The binder covers a mostly helical surface of a bacterial stress-response A/B barrel domain-containing protein, where a proline and two valines lie among asparagines, histidines and lysines.

Target sequence: MIKHIVAWKLKEENKKENALKIKVALEDLKDFIPEIKHIEVGINLNNTSAAMDVVLYSEFDNMNDLNSYQVNPHHVKTSNFVKSVVTERKVVDYEV

Starting antibody Fv: VH: QITLKESGPTLVKPTQTLTLTCTFSGFSLSEPELGISWIRQPPGKALEWLASIYSNDVKKYNPSLKSRLTVTKDTSKNQVVLTMTNMDPVDTATYYCARLDKGAFDYWGQGTLVTVSS VL: DIQMTQSPSSLSTSVGDRVTITCRASQDDVAYVAWYQQKPGKAPKLLIYDFDNLQSGVASRFSGSGSGTDFTFTISSLQPEDVATYFCQQLSDKGITFGQGTKLEIK

The two are predicted to dock like this:
């Protein structure tokens, strides 16, 4: 089982609206991308100096499925939107 | 300047294996969604997609030809290689490599005509 | 996989005329549509990507539209240099397919 975790810092412009758009767009990918075993987007509640704004938690059977997810056409469309509204991206991929 | 160029044999015999190399320059495969694809066009006919290879090494094949196709890349040489087994005269076509970006082919090689005959 | 049925197969019209070419997908799960121009002996040239986006360096008389299964390519005012064959192309989870092409001529 591969865990794919991504955290973003959003641009200040339309931050609240864009956080919700990211959540909907990413969670909807489960309807199109069979490699996704679990997907969940969280919006940060506690605004500290170390806080990120939005987090993706996702699960895949293996690295091949994660790589296939990343080139999936529906993911690419969503990724392009996310890139347009964020200032920072951090990623952890790990196995359990 | 972005360029792609196909190289390999222009004449093969039936049952032989075709190996084509795409050499590209002016860009790198740096984003996962960026890829190199092979497309062929028989004389006077429609384009047919053969295979794609993405920067993260995900490979996609035309399902009707999958058993005959292998695509690989050598990032250090900016090369993508297509292998197609058991060639037949119906496989006579112009073979292109092209850059795949945002679901479209924005840059194409000039193409190479491959003739399959006894 | 998804079949792309393109129409008409050929078209002859006059300079300055509006040209319309359509493609129909056999299924409603197409993620990308693109349109290409191909002149004899040449590789295809990308005109429109992602349904309706004009490729850089392409004249503004070319446009694309459509959604679901029905897609349209338009030349707003035909020019002499537009004589070519035009193809649609889709990308989906099932792979990549092209339309059979439309041969465009000036009468």
């Amino acid at each position: 089982m591969i865990k794919h975790i991504v955290a973003w810092k959003l641009k200040e412009e339309n931050k609240k609206e864009n956080a919700l758009k990211i959540k909907v767009a990413l969670e909807d990918l489960k309807d199109f991308i069979p490699e996704i075993k679990h997907i969940e987007v969280g919006i940060n509640l506690n605004n500290t100096s170390a806080a990120m704004d939005v987090v993706l938690y996702s699960e895949f059977d293996n690295m091949n499925d994660l790589n296939s997810y990343q080139v999936n056409p529906h993911h690419v469309k969503t990724s392009n939107f996310v890139k347009s509204v964020v200032t920072e991206r951090k990623v952890v991929d790990y196995e359990v | 300047q972005i360029t792609l160029k196909e190289s390999g044999p222009t004449l093969v015999k039936p049952t032989q294996t075709l190996t084509l190399t795409c050499t590209f320059s002016g860009f790198s495969l740096s984003e996962p969604e960026l890829g190199i694809s092979w497309i062929r066009q028989p004389p006077g006919k429609a384009l047919e997609w053969l295979a794609s290879i993405y920067s993260n090494d995900v490979k996609k094949y035309n399902p009707s030809l999958k058993s005959r196709l292998t695509v690989t890349k050598d990032t250090s040489k900016n090369q993508v290689v297509l292998t197609m087994t058991n060639m037949d005269p119906v496989d006579t076509a112009t073979y292109y490599c092209a850059r795949l970006d945002k679901g479209a082919f924005d840059y194409w090689g000039q193409g190479t005509l491959v003739t399959v005959s006894s | 996989d998804i079949q792309m049925t393109q129409s008409p197969s050929s078209l002859s019209t006059s300079v300055g005329d509006r040209v319309t070419i359509t493609c129909r997908a056999s299924q409603d799960d197409v993620a990308y549509v693109a349109w290409y121009q191909q002149k004899p002996g040449k590789a295809p040239k990308l005109l429109i990507y992602d349904f309706d986006n004009l490729q850089s360096g392409v004249a503004s008389r070319f446009s694309g539209s459509g959604s679901g299964t029905d897609f349209t390519f338009t030349i707003s005012s035909l020019q002499p240099e537009d004589v070519a064959t035009y193809f649609c192309q889709q990308l989906s989870d099932k792979g990549i397919t092209f339309g059979q092409g439309t041969k465009l001529e000036i009468k």

Numbering runs sequentially along each chain, and residues without a heavy-chain or light-chain label belong to the target. All structures and binding effects here are inferred by computation, not observed.

Initially, the heavy-chain loops cover target Asn67, Val71 and Val76 and form salt bridges with Lys83. The light-chain loops meet Asn72, Pro73 and Lys77. Each candidate is made from, and compared with, the incumbent, the best design so far.

## Candidate 1

Light-chain L91W, in CDR-L3, is computed to be favorable. The leucine rests on target Pro73, while the tryptophan spans Pro73 and Val76, probably burying more nonpolar surface. Hydrogen bonds also appear from heavy-chain Lys60 to Ser68 and, through backbone, from light-chain Asp29 to His74. This becomes the incumbent.

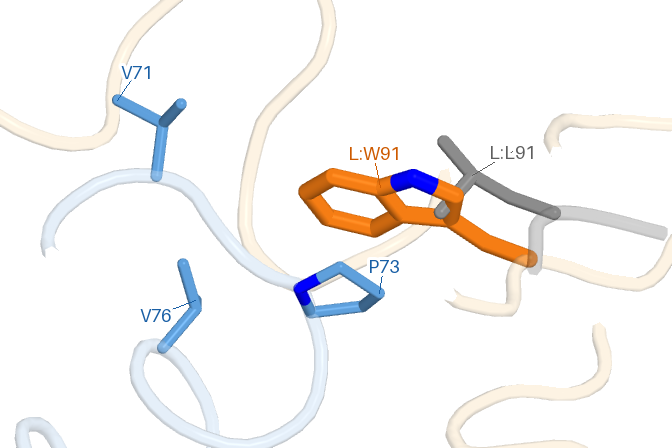
Light-chain L91W beside target Val71, Pro73 and Val76, with the old side chain gray, the new one orange and target residues blue. Only one of the repeated predictions is pictured each time, with dashes for its possible hydrogen bonds; a bond that most other predictions lack is treated as absent in the text.

## Candidate 2

Light-chain D93L, in CDR-L3, is expected to hurt and is dropped. The aspartate grazes target Phe32, Asn72, Pro73 and His74, whereas leucine misses His74. Light-chain Asp29 and Ala31 also lose that histidine, suggesting a loosening along this edge.

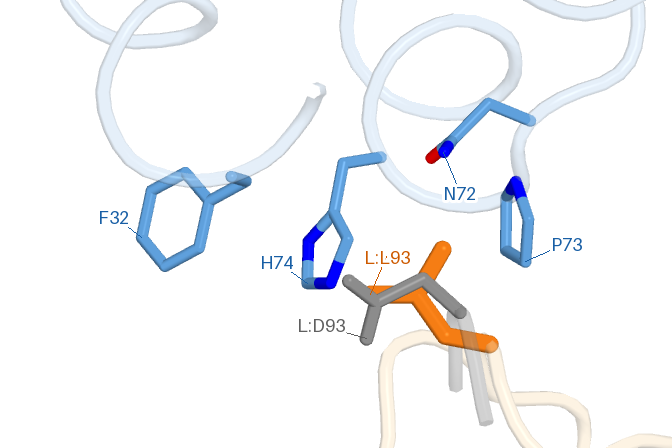
Light-chain D93L near target Phe32, Asn72, Pro73 and His74.

## Candidate 3

Heavy-chain Y54I + light-chain V30H is computed to be unfavorable, so the incumbent stands. Isoleucine keeps the tyrosine's CDR-H2 contact with target Val71, while the CDR-L1 mutation trades a faint His74 contact for packing against Phe32. Contacts form at Asn80, but the hydrogen bonds to Ser68 and His74 disappear. Neither mutation can be blamed alone.

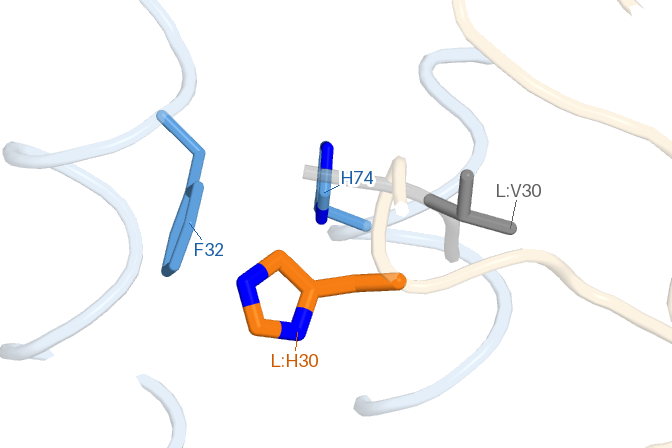
Light-chain V30H with target Phe32 and His74.

## Candidate 4

Light-chain D29W, in CDR-L1, is predicted to be tolerated, without gain, and is not kept. A backbone hydrogen bond to target His74 gives way to packing against Phe32, plausibly an even exchange.

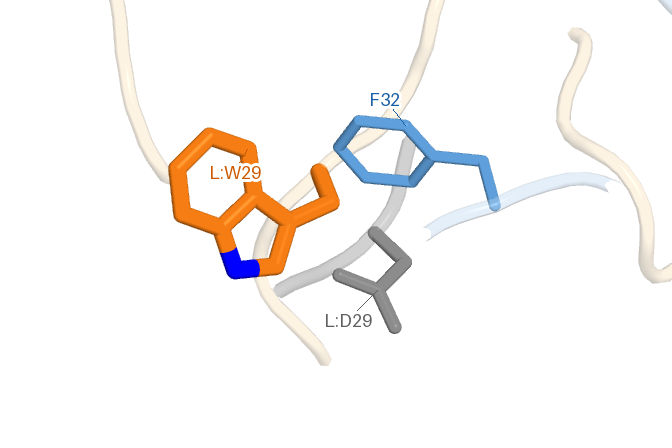
Light-chain D29W beside target Phe32.

## Candidate 5

Light-chain W91M is expected to hurt. Methionine retains target Pro73 but, like the original leucine, misses Val76, and light-chain Tyr32 loses its Val76 contact too. A broad ring seems to cover this patch better than an aliphatic chain, and tryptophan stays.

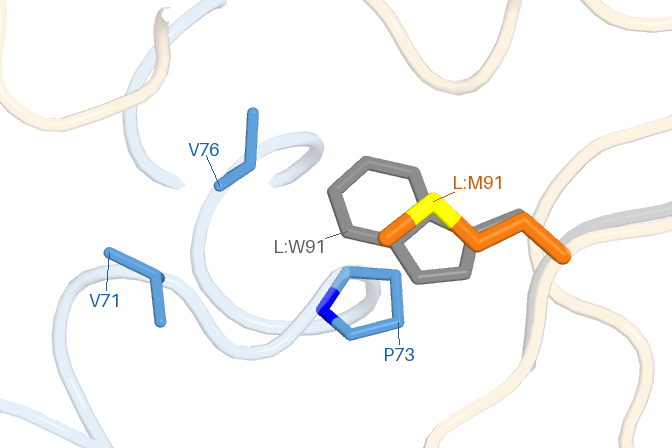
Light-chain W91M near target Val71, Pro73 and Val76.

## Candidate 6

Heavy-chain Y54V + V58D is predicted to be severely damaging and is discarded. In the incumbent, both CDR-H2 residues lie against target Val71, with heavy-chain Val58 also covering Asn67 and Ser68. The candidate cannot be placed reliably, so its contacts are unknown. Removing a ring while bringing a charge beside a nonpolar residue is one possible cause.

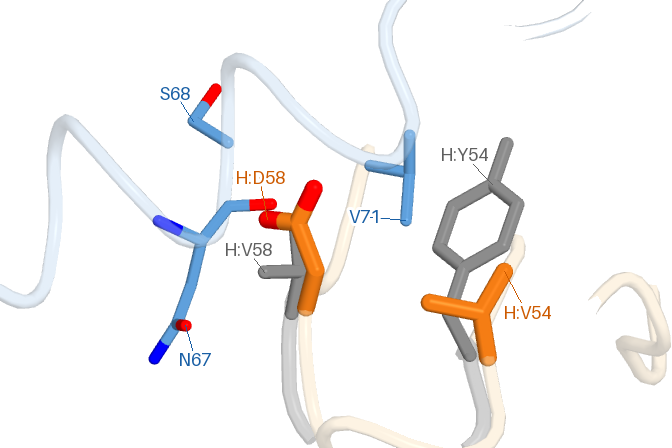
Heavy-chain Y54V + V58D laid onto the incumbent's pose, with target Asn67, Ser68 and Val71.

## Candidate 7

Light-chain D29H + S92T is computed to be neutral, leaving the incumbent in place. Histidine, like tryptophan before it, exchanges the backbone bond to target His74 for contact with Phe32. In CDR-L3, serine skims Pro73 and threonine skims both Pro73 and His74, apparently adding little.

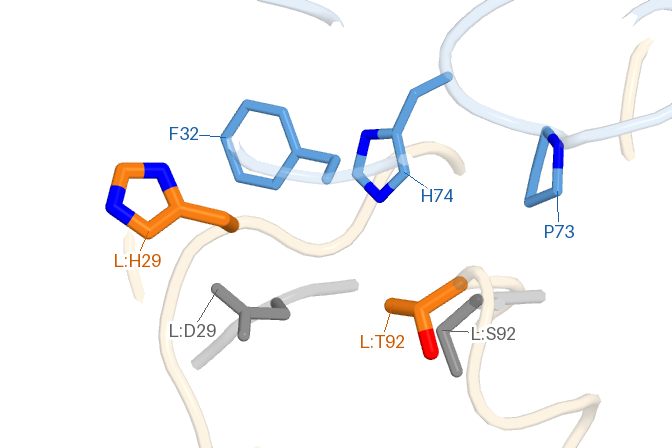
Light-chain D29H + S92T with target Phe32, Pro73 and His74.

## Candidate 8

Light-chain Y32R, in CDR-L1, is expected to hurt greatly and is rejected. The tyrosine lies across target Pro73, Val76 and Lys77 and hydrogen-bonds to the Lys77 backbone. Arginine keeps only the Lys77 packing and adds a bond to Asn80, while contacts with Ser68 and His74 vanish elsewhere. Losing the ring probably matters, as may placing a positive charge beside a lysine.

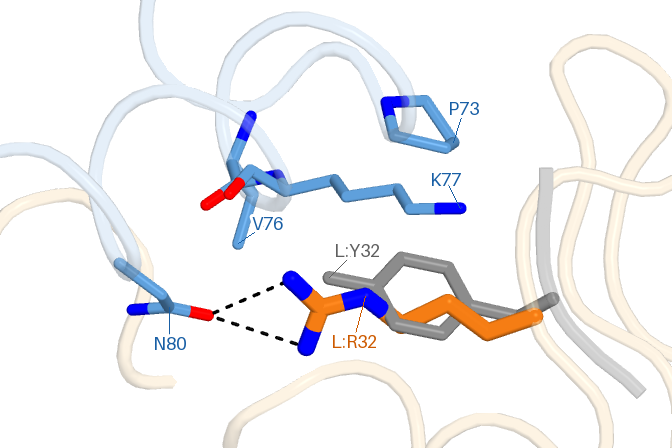
Light-chain Y32R near target Pro73, Val76, Lys77 and Asn80.

## Candidate 9

Heavy-chain K60L, in CDR-H2, is computed to be unfavorable and is set aside. Lysine hydrogen-bonds to target Ser68, whereas leucine finds no lasting partner, which may explain the cost. Elsewhere, heavy-chain Pro32 gains contact with Gln70 and light-chain Asp29 loses its bond to His74.

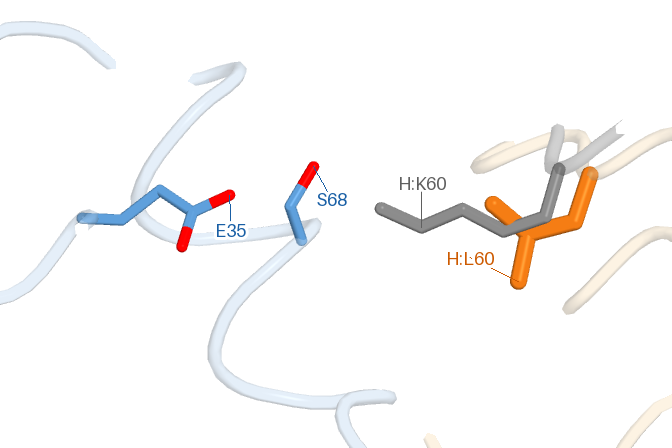
Heavy-chain K60L with target Glu35 and Ser68.

## Candidate 10

Light-chain S92D + D93L is predicted to be damaging and is not adopted. The new aspartate only brushes target Pro73, as serine does, and leucine again misses His74. Bonds to Ser68 and His74 go elsewhere, as does the contact of light-chain Tyr32 with Pro73. Since D93L is unfavorable alone, S92D need not be responsible.

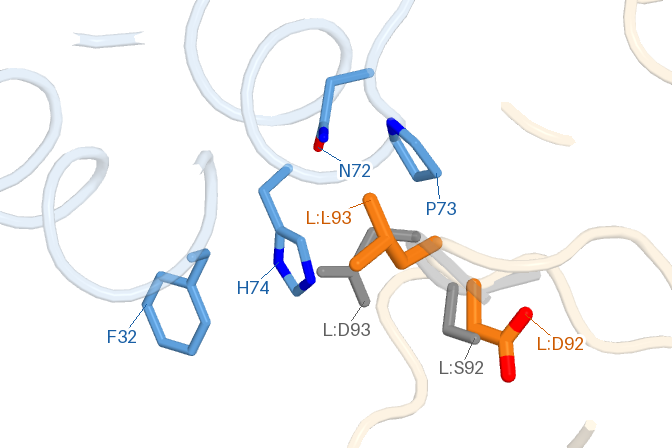
Light-chain S92D + D93L beside target Phe32, Asn72, Pro73 and His74.

## Candidate 11

Light-chain W91L + D93L is computed to be strongly unfavorable, and the incumbent remains. No dependable pose emerges. The pair removes the ring spanning target Pro73 and Val76 and the aspartate near Asn72 and His74, so two separately seen penalties probably combine.

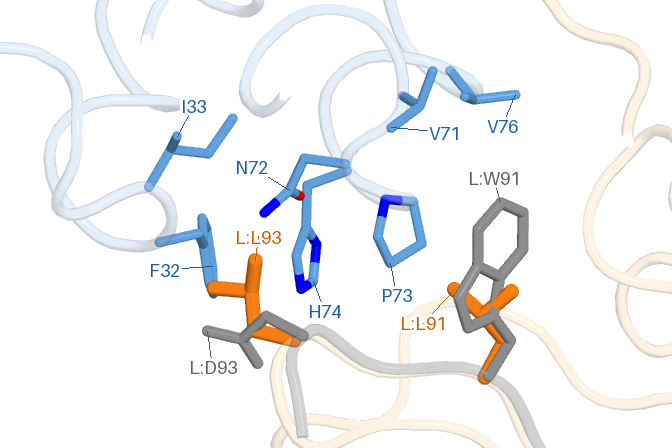
Light-chain W91L + D93L laid onto the incumbent's pose, with target residues including Asn72, Pro73, His74 and Val76.

## Candidate 12

Heavy-chain V58G is expected to hurt, so valine is retained. Valine sits against target Asn67, Ser68 and Val71, while glycine, lacking a side chain, hardly reaches Asn67 and Val71. New hydrogen bonds from heavy-chain Asn56 to Asn67 and Gln70 apparently cannot replace that packing.

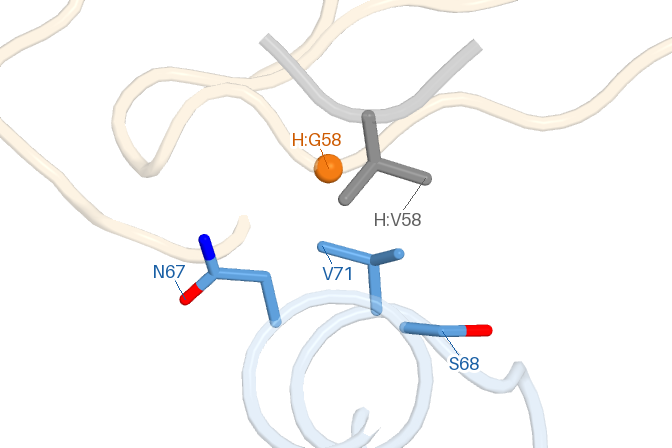
Heavy-chain V58G near target Asn67, Ser68 and Val71.

## Candidate 13

Heavy-chain K60H + light-chain A31P is predicted to be advantageous, and both mutations enter the incumbent. Histidine gives up the lysine's bond to target Ser68 for a glancing contact with Val71. Proline preserves the alanine's packing against Pro73 and His74 and its backbone bond to Lys77. The contacts do not explain the gain. Proline might stiffen CDR-L1, but neither mutation is tested alone.

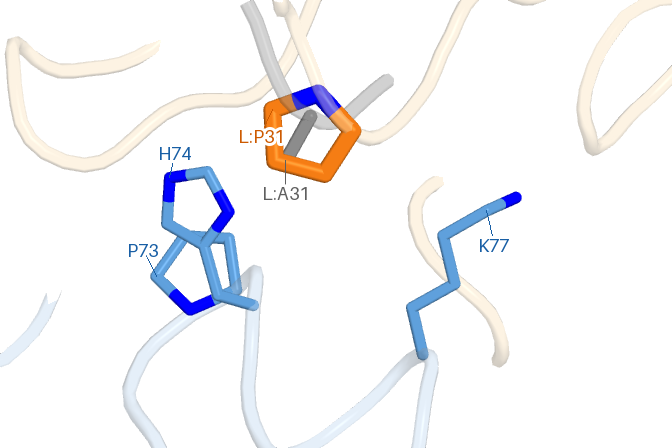
Light-chain A31P with target Pro73, His74 and Lys77.

## Candidate 14

Light-chain F51Y, in CDR-L2, is expected to make little difference and is left out. Either ring only grazes target Lys77, and the added hydroxyl finds no evident partner on the target.

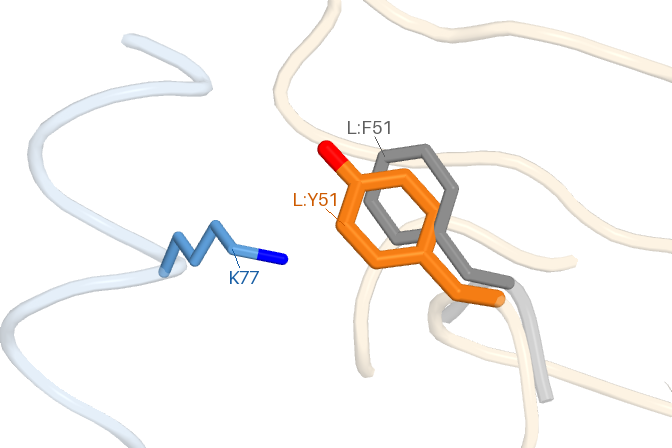
Light-chain F51Y beside target Lys77.

## Candidate 15

Heavy-chain Y54W + light-chain D93I is predicted to be tolerated but does not displace the incumbent. Tryptophan rests on target Val71 as tyrosine does, and isoleucine keeps only the aspartate's faint contacts with Asn72 and Pro73. Gains elsewhere at Asn80 and Asn72 may balance the loss of Val76 packing and a backbone bond to Lys77.

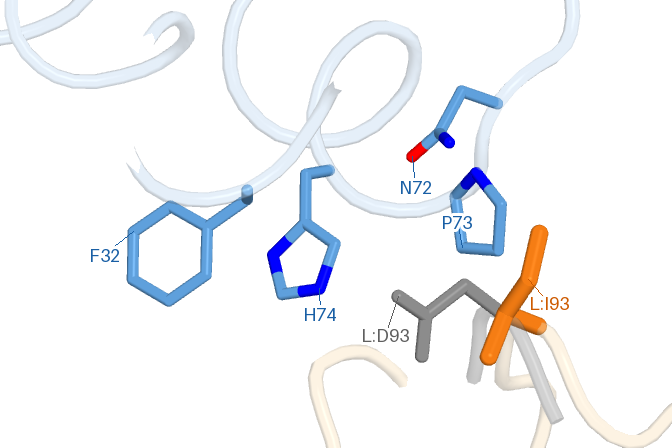
Light-chain D93I near target Phe32, Asn72, Pro73 and His74.

## Candidate 16

Light-chain Y32H is computed to be strongly favorable and gives the new incumbent. Tyrosine here covers target Val76 and Lys77, bonding to Asn80 and the Lys77 backbone. Histidine extends the packing to Pro73 and bonds to that residue's backbone instead. Its smaller polar ring may let the binder settle closer. Consistent with this, heavy-chain Pro32, Glu33 and His60 gain contacts with Gln70, His75 and Val71, respectively, although light-chain Asp50 loses its salt bridge to Lys77.

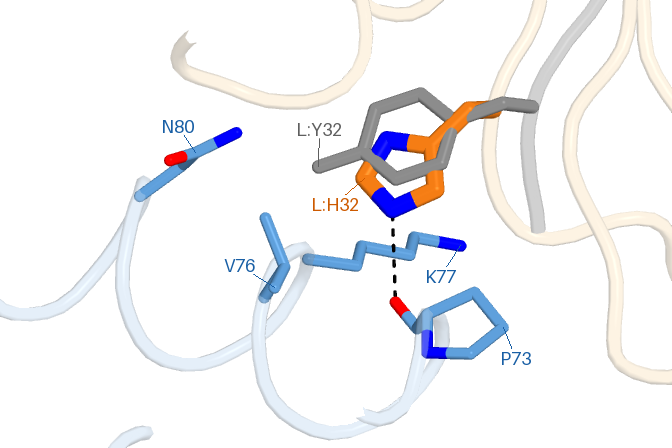
Light-chain Y32H with target Pro73, Val76, Lys77 and Asn80.

## Candidate 17

Heavy-chain E33R, in CDR-H1, is predicted to be severely damaging and is rejected. The glutamate hydrogen-bonds to target His75 and Ser79, leans on Val76 and forms a salt bridge with Lys83. With arginine, no reliable binding mode is found. Reversing the charge probably disrupts this network and repels the lysine.

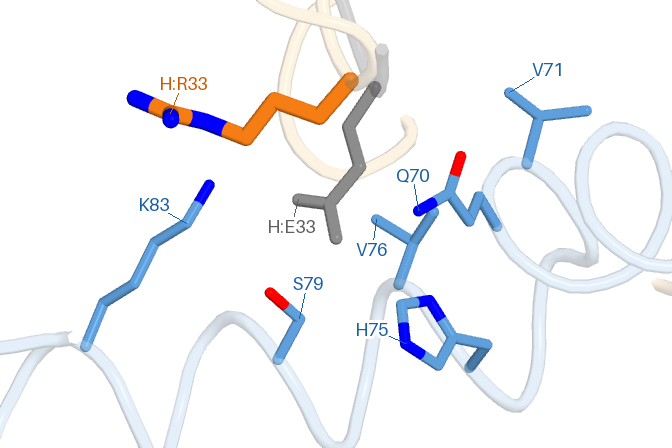
Heavy-chain E33R laid onto the incumbent's pose, with target residues including His75, Val76, Ser79 and Lys83.

## The resulting design

Candidate 16 is the best overall, carrying heavy-chain K60H and light-chain A31P + Y32H + L91W. It is computed to be far more favorable than the start, with a confidently predicted interface.

Final sequence: VH: QITLKESGPTLVKPTQTLTLTCTFSGFSLSEPELGISWIRQPPGKALEWLASIYSNDVKHYNPSLKSRLTVTKDTSKNQVVLTMTNMDPVDTATYYCARLDKGAFDYWGQGTLVTVSS VL: DIQMTQSPSSLSTSVGDRVTITCRASQDDVPHVAWYQQKPGKAPKLLIYDFDNLQSGVASRFSGSGSGTDFTFTISSLQPEDVATYFCQQWSDKGITFGQGTKLEIK

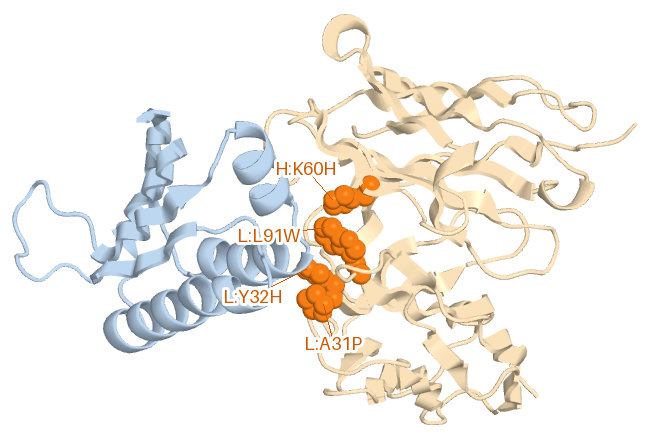
The whole final complex, with the target pale blue, the binder pale orange and side chains that differ from the start as orange spheres.

The predictions favor rings over target Pro73 and Val76: a broad tryptophan at light-chain 91 and, at light-chain 32, a compact histidine that can also bond to backbone. They favor glutamate at heavy-chain 33, facing His75, Ser79 and Lys83, and nonpolar packing against Val71 from heavy-chain Val58, probably alongside an aromatic residue at heavy-chain 54. Heavy-chain His60 and light-chain Pro31 are supported only as a pair.

Light-chain Asp93, which bonds to Asn72 and His74 in the final model, is preferred to leucine, though isoleucine is tolerated in one pairing. Light-chain positions 29, 51 and 92 accept some changes without predicted benefit. The predictions argue against arginine at heavy-chain 33 or light-chain 32, leucine or methionine at light-chain 91, leucine at heavy-chain 60, and stripping side-chain cover from target Val71.